# Nanobody design review: DUF4291 domain-containing protein

The target is a DUF4291 domain-containing protein.

Target sequence: MREVPNHPGTNPDGGRDSVDRRPADGAGMREVLASHTAATLTVYQAYSPAIAGPALRAGTFVEPFRVGRMTWVKPSFLWMMYRCGWATKPDQERVLAVEIGRDDLLWALARACLSSFEPGQHADPRSWRAALAAAPVRVQWDPDRDLYLRPTGRRAIQIGLGPEASRHYVSSWIRSIRDVTPLAREIHARVQADDLDGARALLPEEHPLALPSEIARRLGASPAGTR

Starting nanobody, numbered sequentially along the chain: EVQLVESGGGVVQPGGSLRLSCAASGFTLSTTRNYWYRQAAGIERELIASIYPSGRTIYVDSVKGRFTISRDNSENTMYLQMNSLRAEDTGLYYCASLLFRGLPSWYEPTLYWGQGTLVTVSS

Folding the sequences together gives this model.
Amino acid sequence: MREVPNHPGTNPDGGRDSVDRRPADGAGMREVLASHTAATLTVYQAYSPAIAGPALRAGTFVEPFRVGRMTWVKPSFLWMMYRCGWATKPDQERVLAVEIGRDDLLWALARACLSSFEPGQHADPRSWRAALAAAPVRVQWDPDRDLYLRPTGRRAIQIGLGPEASRHYVSSWIRSIRDVTPLAREIHARVQADDLDGARALLPEEHPLALPSEIARRLGASPAGTR
Amino acid sequence: EVQLVESGGGVVQPGGSLRLSCAASGFTLSTTRNYWYRQAAGIERELIASIYPSGRTIYVDSVKGRFTISRDNSENTMYLQMNSLRAEDTGLYYCASLLFRGLPSWYEPTLYWGQGTLVTVSS
């Protein structure tokens, strides 16, 4: 695994990228899997009670939250659980399910740059670095996670919103915020008890979100229409 | 200076209607997201409706179909039309607007509040 700049911490799937059934690239399926409707989707974030409480009361992020830092959102619930340790990690004790407009996400992805240089996706490292510095949004594909938080053969998208995109997120994209910390704890308890059927029944349902061809090519996403 | 002033509260019978107003000054309502909240005695304020710069609206389930949020840009005023009122709608109603503050970059999203207007649904 390559380190990515401005990522909230090092991805622990490390230099031993998971070996999937497709040997040459090591890359898993790159689809945006999300809980979604025709008009909206859910993304996840985890914060301290000091940030989450005011946001839940206001229906959007408000101080002490700030838009000047990169804001990372994750459509994959289990990837969020991997990141926050089932809401046990400091400053990530509250898991928020944030409903946003589907067209708003597509606006962001149309302006995104991959957080890592990828030969074949980018012409050269210098032009990639210039594009990354100019982009208001960053995208990273990390190994998705199963109920034991082990990597799978699929990739989970992470979406980093720079200051401009974060203002839009807070003021225009967010439709609702729900506290799903109790759900995360209930699922975790079932996993610890080896009740995988019970845990799986509680998971949010996540399905492929179709991407326009230009956006899919920009992000190195797997070909559209195969599912 | 930023101000929000609610008006239009009062006493109404169950099944009745009221229209609340929120007059804004010091900023333009249509450039930001605006909200109606309510607070029953002993309970935290709860969001009930919101209107976006685009004019898109959202409502919580308990008021959906009964309440309508709207905005008149020429008067810099937003409204909450409340129909089919119930006793549980009794409370203090606040309007709020989301503004960014914190010089020089305006990174702090902050809700600005009115002082509230009381709605009593007598049973």

All structures and outcomes here come from computed predictions, not from binding measurements.

## 1. R33S/I58L

The predicted effect of R33S/I58L is negative, so the starting design remains the parent. In CDR1, Arg33 hydrogen-bonds to the backbone of target Ile174, whereas the shorter serine bonds to that of Ser171. Binder Tyr52 also loses its bond to Ile174. In CDR2, Leu58 rests against target Arg175 as isoleucine does, which makes position 33 the likelier cause, though neither substitution is isolated.

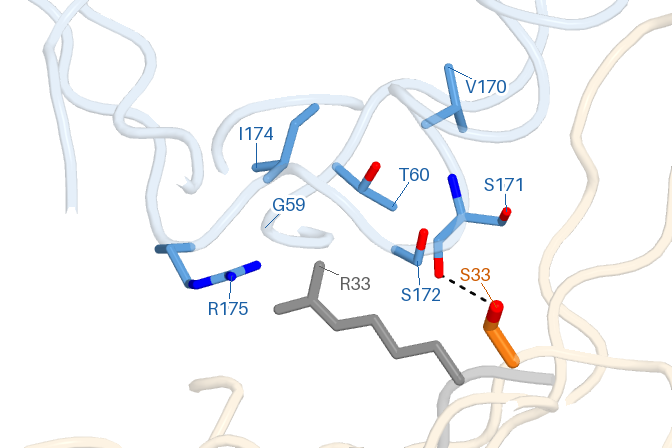
R33S near target Gly59, Ser171 and Ile174, with the old side chain gray, the new one orange and target residues blue. Here and below, any dashes link polar atoms that lie close in one sampled model; the description keeps to bonds found in a majority of the models.

## 2. S54R/L99I/W106Y

Predicted binding is stronger with S54R/L99I/W106Y, and this mutant becomes the parent. In CDR3, Trp106 bonds through its backbone to target Arg167; Tyr106 instead hydrogen-bonds to Arg66 and lies against it and Gly68. Neighbouring binder Tyr107 gains hydrogen bonds to the target backbone at Pro163 and Arg167. Positions 54 (CDR2) and 99 (CDR3) make no steady contact before or after. The rearranged loop contacts may explain the gain, but no single substitution can take the credit.

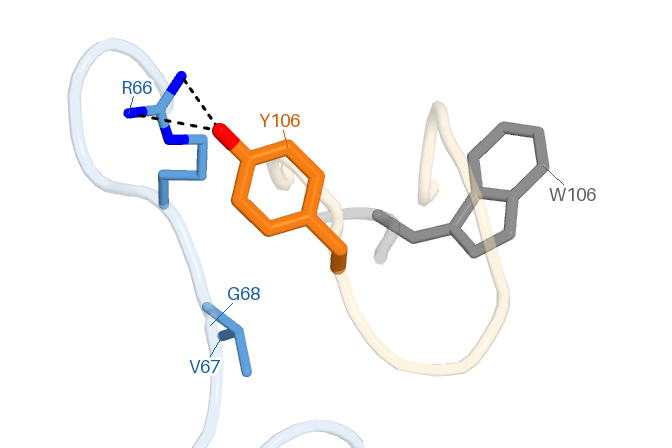
W106Y near target Arg66, Val67 and Gly68, with the old binder laid onto the new pose.

## 3. F100L

F100L is neutral in the prediction and is not carried forward. Phe100 in CDR3 covers target Arg167, Val170 and Ser171, while leucine keeps only the Arg167 contact. A smaller hydrophobic side chain appears sufficient here, without offering an advantage.

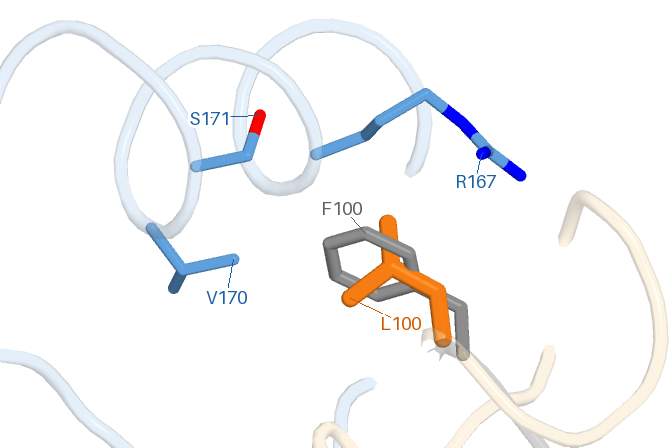
F100L beside target Arg167, Val170 and Ser171.

## 4. F100E/S105T

F100E/S105T makes predicted binding far weaker, and the parent stays. Glu100 forms a salt bridge with target Arg167 but gives up Val170 and Ser171. Also in CDR3, Thr105 only grazes target Pro163, which Ser105 sits against. The salt bridge may not repay the cost of putting a charge on a partly nonpolar patch, although S105T could contribute.

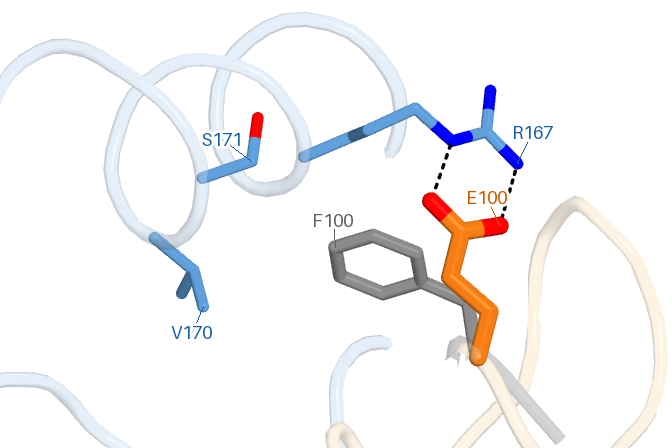
F100E beside target Arg167, Val170 and Ser171.

## 5. P53Y

P53Y has a negative predicted effect and is dropped. Proline and tyrosine both contact target Ser172 from CDR2, but hydrogen bonds disappear elsewhere: binder Arg33, Tyr106 and Tyr107 lose theirs to target Gly59, Arg66 and Pro163, respectively. Other contacts form, suggesting that replacing the compact, rigid proline shifts the binder into a less favorable fit.

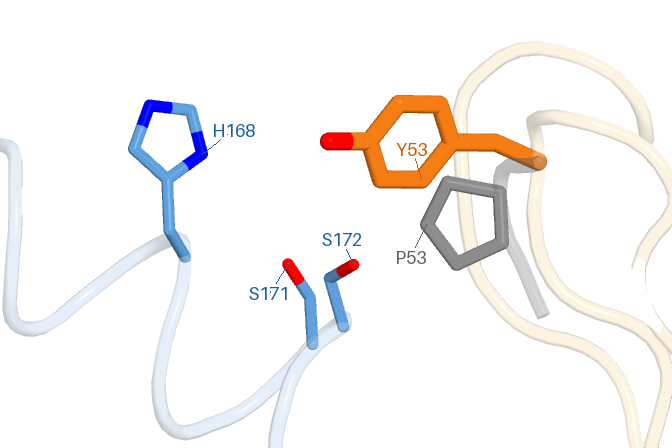
P53Y near target His168, Ser171 and Ser172.

## 6. P53Y/Y107T

With P53Y/Y107T, predicted binding is weaker than the parent's, and neither substitution is kept. Thr107 retains the main-chain bond to target Val67 and hydrogen-bonds to Arg167, but loses the tyrosine's packing against Val67 and Pro163. Binder Arg33 again loses its bond to target Gly59. Since P53Y is unfavorable alone, the threonine's share is unclear.

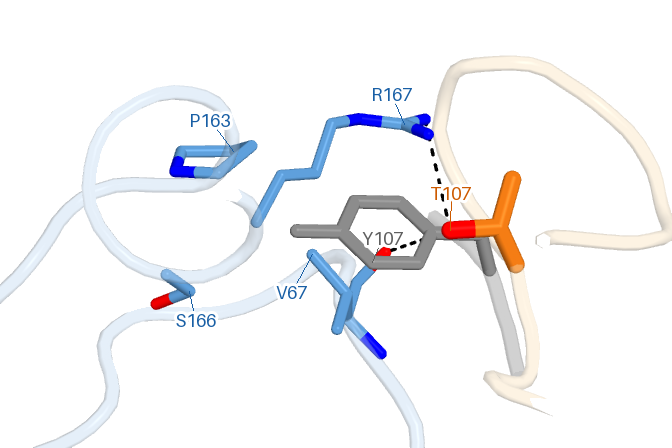
Y107T among target Val67, Pro163, Ser166 and Arg167.

## 7. S105W/Y107V

The predicted effect of S105W/Y107V is negative, leaving the parent unchanged. Trp105 finds no steady partner to replace the serine's contact with target Pro163. Val107 keeps the main-chain bond to target Val67 but loses the hydrogen bonds to the Pro163 and Arg167 backbones. Valine lacks tyrosine's reach and hydroxyl, a plausible cost that cannot be separated from S105W.

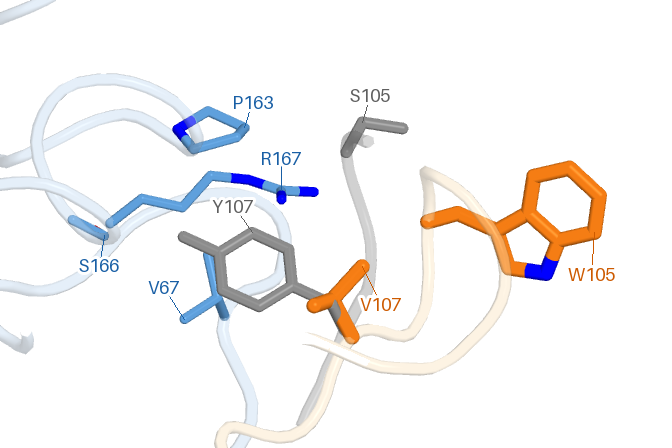
Y107V and S105W with target Val67, Pro163, Ser166 and Arg167.

## 8. Y52L

Y52L gives stronger predicted binding and becomes the parent. Tyr52 in CDR2 lies against target Ser172 and Ile174 and bonds to the Ile174 backbone, whereas leucine only brushes this stretch. In CDR1, Arg33 gains contact with target Thr60, and Tyr35 bonds to the backbone of target Ala58. The local contacts do not explain the gain; a smaller side chain may let CDR1 settle better.

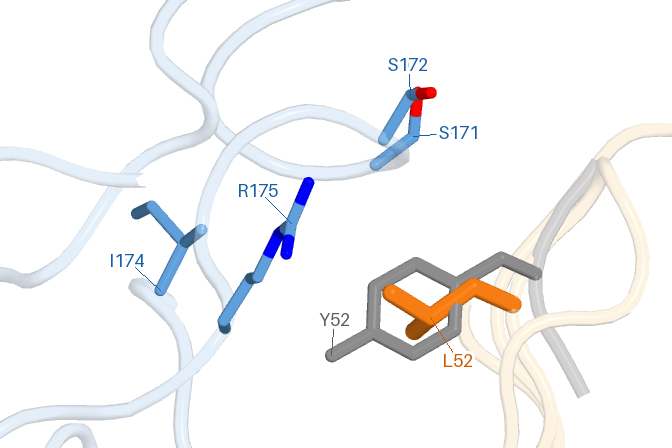
Y52L near target Ser171, Ser172, Ile174 and Arg175.

## 9. L52Y/R54S/F100Y

L52Y/R54S/F100Y has a strongly negative predicted effect and is discarded. The mutant cannot be placed reliably on the target, so its contacts are unknown. It reverses the favorable Y52L, removes Arg54, which by now forms a salt bridge with target Asp104, and adds a hydroxyl to the ring beside target Val170. The starting design has a modelled interface with Tyr52 and Ser54, which casts some suspicion on Tyr100 without proving its role.

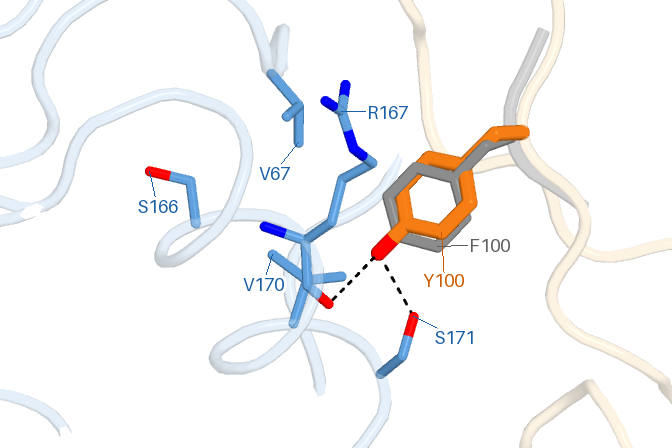
F100Y near target Val67, Arg167, Val170 and Ser171.

## 10. R56I/E108L

The predicted effect of R56I/E108L is positive, and both substitutions pass into the parent. Arg56 in CDR2 sits close to target Arg175, and Glu108 in CDR3 close to target Glu63. Ile56 and Leu108 contact those same residues without the like charges. The salt bridge from Glu108 to target Arg66 is lost, but binder Arg101 gains one with Glu63. Relief of repulsion is a likely explanation, though each site's contribution is unknown.

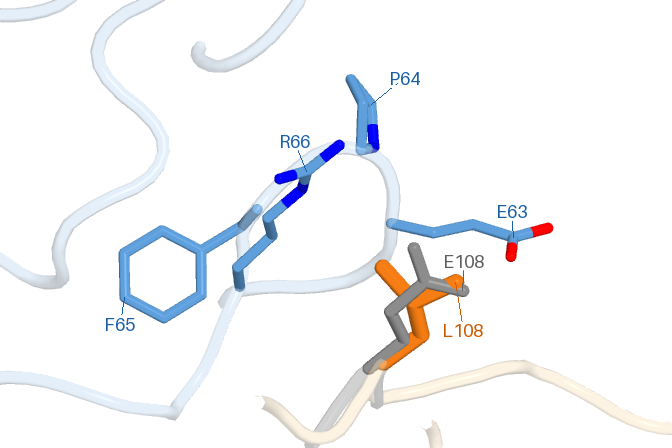
E108L beside target Glu63, Pro64, Phe65 and Arg66.

## 11. P104V

Predicted binding is essentially unchanged by P104V, so the parent keeps proline. Neither residue holds a steady contact with the target from this CDR3 position. Binder Thr110 loses its packing against target Glu63, at no evident cost.

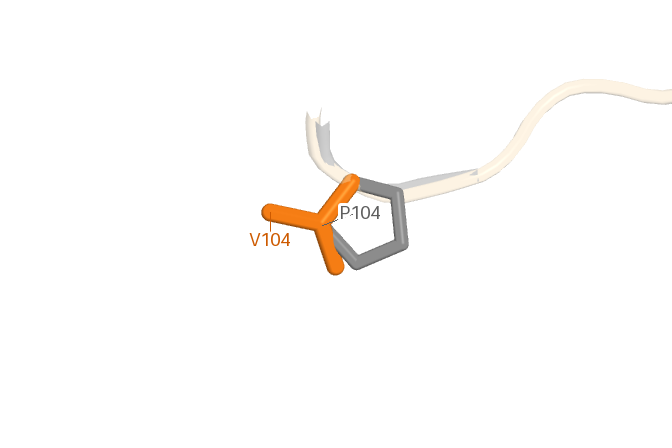
P104V, with no target residue close enough to be drawn.

## 12. I56L

I56L has a neutral predicted effect and is not adopted. Both isomers rest against target Arg175, suggesting that the branching of an uncharged side chain matters little here.

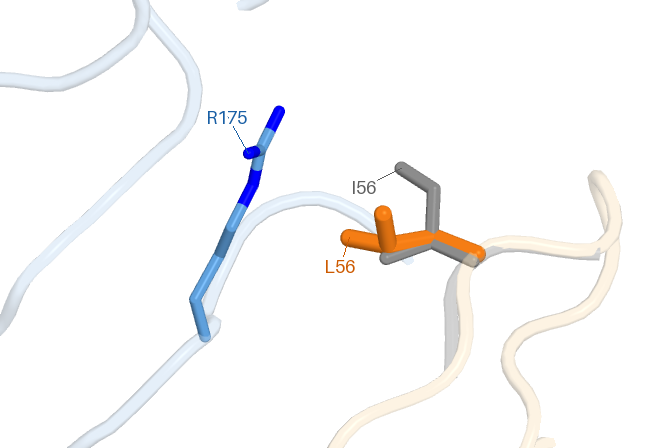
I56L beside target Arg175.

## 13. R33M

Predicted binding is far weaker with R33M, and the parent stands. Arg33 hydrogen-bonds to the target backbone at Gly59 and Ile174 while touching Thr60 and Ser171; the mutant yields no dependable model of the complex. Methionine is long but cannot donate those bonds. This single substitution suggests that the guanidinium group anchors the binder across separate stretches of the target.

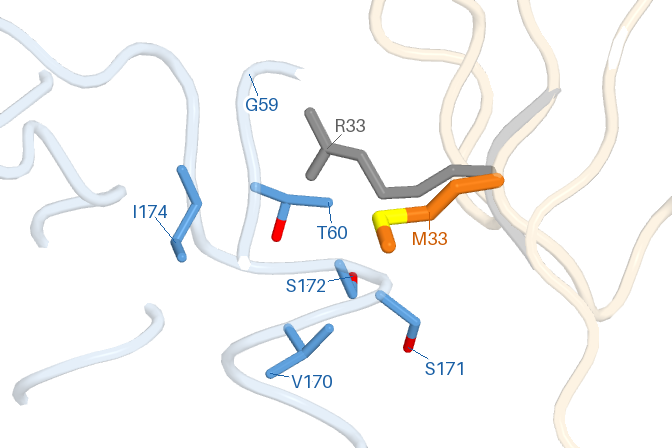
R33M laid onto the parent's pose, near target Gly59, Thr60, Ser171 and Ile174.

## 14. R33I/L111Y

R33I/L111Y is strongly negative in the prediction and is set aside. Its placement on the target is uncertain. Isoleucine, like methionine, cannot supply the side-chain hydrogen bonds of Arg33, which could suffice to explain the result. Leu111 in CDR3 only skims target Ala58 and Val62, and the effect of tyrosine there remains unresolved.

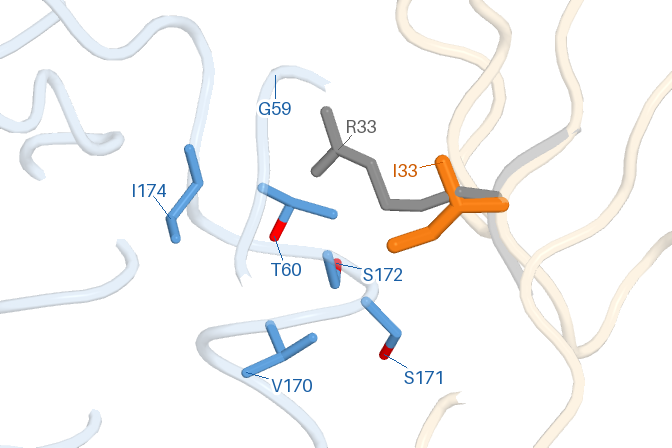
R33I laid onto the parent's pose, near target Gly59, Thr60, Ser171 and Ile174.

## 15. L52W

L52W weakens predicted binding, so leucine stays. Trp52 presses against target Arg175, which leucine touches only lightly, while binder Ile58 loses its contact there. Framework Tyr37 also loses its bond to the backbone of target Arg57, although binder Arg33 and Arg54 gain bonds. Together with Y52L, this suggests that aromatic bulk at position 52 disturbs the surrounding fit.

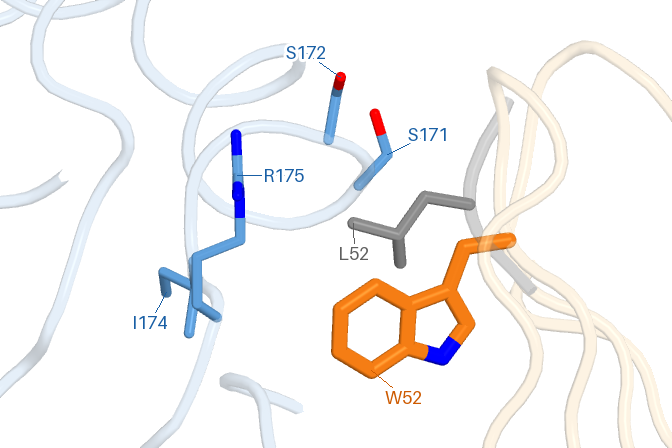
L52W near target Ser171, Ser172, Ile174 and Arg175.

## 16. Y35E/L98H/Y106K

For Y35E/L98H/Y106K, predicted binding is far weaker, and the parent is retained. No trustworthy binding arrangement emerges. In the parent, Tyr35 bonds to the backbone of target Ala58, Leu98 in CDR3 lightly touches a patch including target Phe61, Val62 and Val170, and Tyr106 lies against target Arg66. Glutamate may forfeit the bond, histidine adds polarity to a largely nonpolar site, and lysine may repel Arg66. Any of these could contribute.

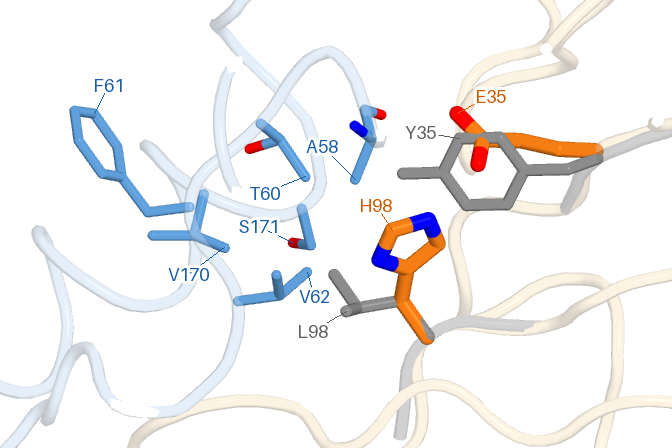
L98H and Y35E laid onto the parent's pose, near target Ala58, Phe61, Val62 and Val170.

## 17. P53Q/P109N

The predicted effect of P53Q/P109N is strongly negative, and the mutant is dropped. Pro109 in CDR3 nestles among target Phe61, Val62, Phe65 and Val170. Asparagine keeps the main-chain bond to target Glu63, bonds to the Phe61 backbone and touches Val67, but loses the proline's hydrophobic contacts. Gln53 gains a bond to target Ser171 and leaves Ser172. The new bonds apparently cannot replace lost packing or rigidity, and either substitution may be responsible.

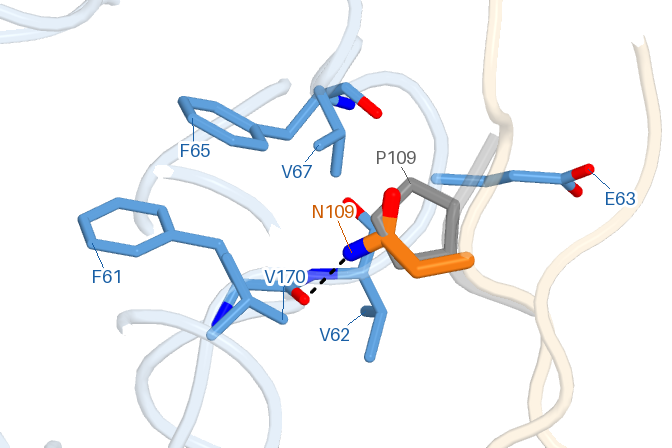
P109N among target Phe61, Val62, Glu63, Phe65, Val67 and Val170.

## The final design and what the target wants

The best design is mutant 10, which carries Y52L/S54R/R56I/L99I/W106Y/E108L relative to the start. Its predicted binding is far stronger than the starting design's, and its interface is modelled with confidence.

Final sequence: EVQLVESGGGVVQPGGSLRLSCAASGFTLSTTRNYWYRQAAGIERELIASILPRGITIYVDSVKGRFTISRDNSENTMYLQMNSLRAEDTGLYYCASLIFRGLPSYYLPTLYWGQGTLVTVSS

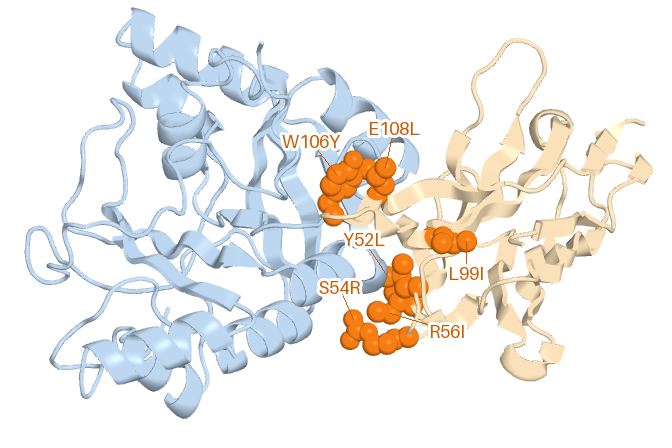
The final complex, with the target pale blue, the binder pale orange and side chains that differ from the start as orange spheres.

The predictions favor a binder that combines hydrogen bonds to the target backbone with hydrophobic packing from CDR3. Arg33, spanning target Gly59 and Ile174, is the clearest requirement. Position 100 suits phenylalanine or leucine against target Arg167. Pro109 in the hydrophobic patch around target Phe61, and tyrosines at 35, 106 and 107, also appear worth keeping, although that evidence comes from combined substitutions.

In CDR2, the predictions favor leucine over tyrosine or tryptophan at 52, and proline at 53, with Arg54 placed to pair with target Asp104. Uncharged aliphatic side chains suit positions 56 and 108, facing target Arg175 and Glu63, while binder Arg101 supplies the opposite charge to Glu63. The patterns to avoid appear to be like charges across the interface, aromatic bulk at 52 or 53, and polar replacements for hydrophobic residues at 98, 100 or 109, even where these add a hydrogen bond or salt bridge.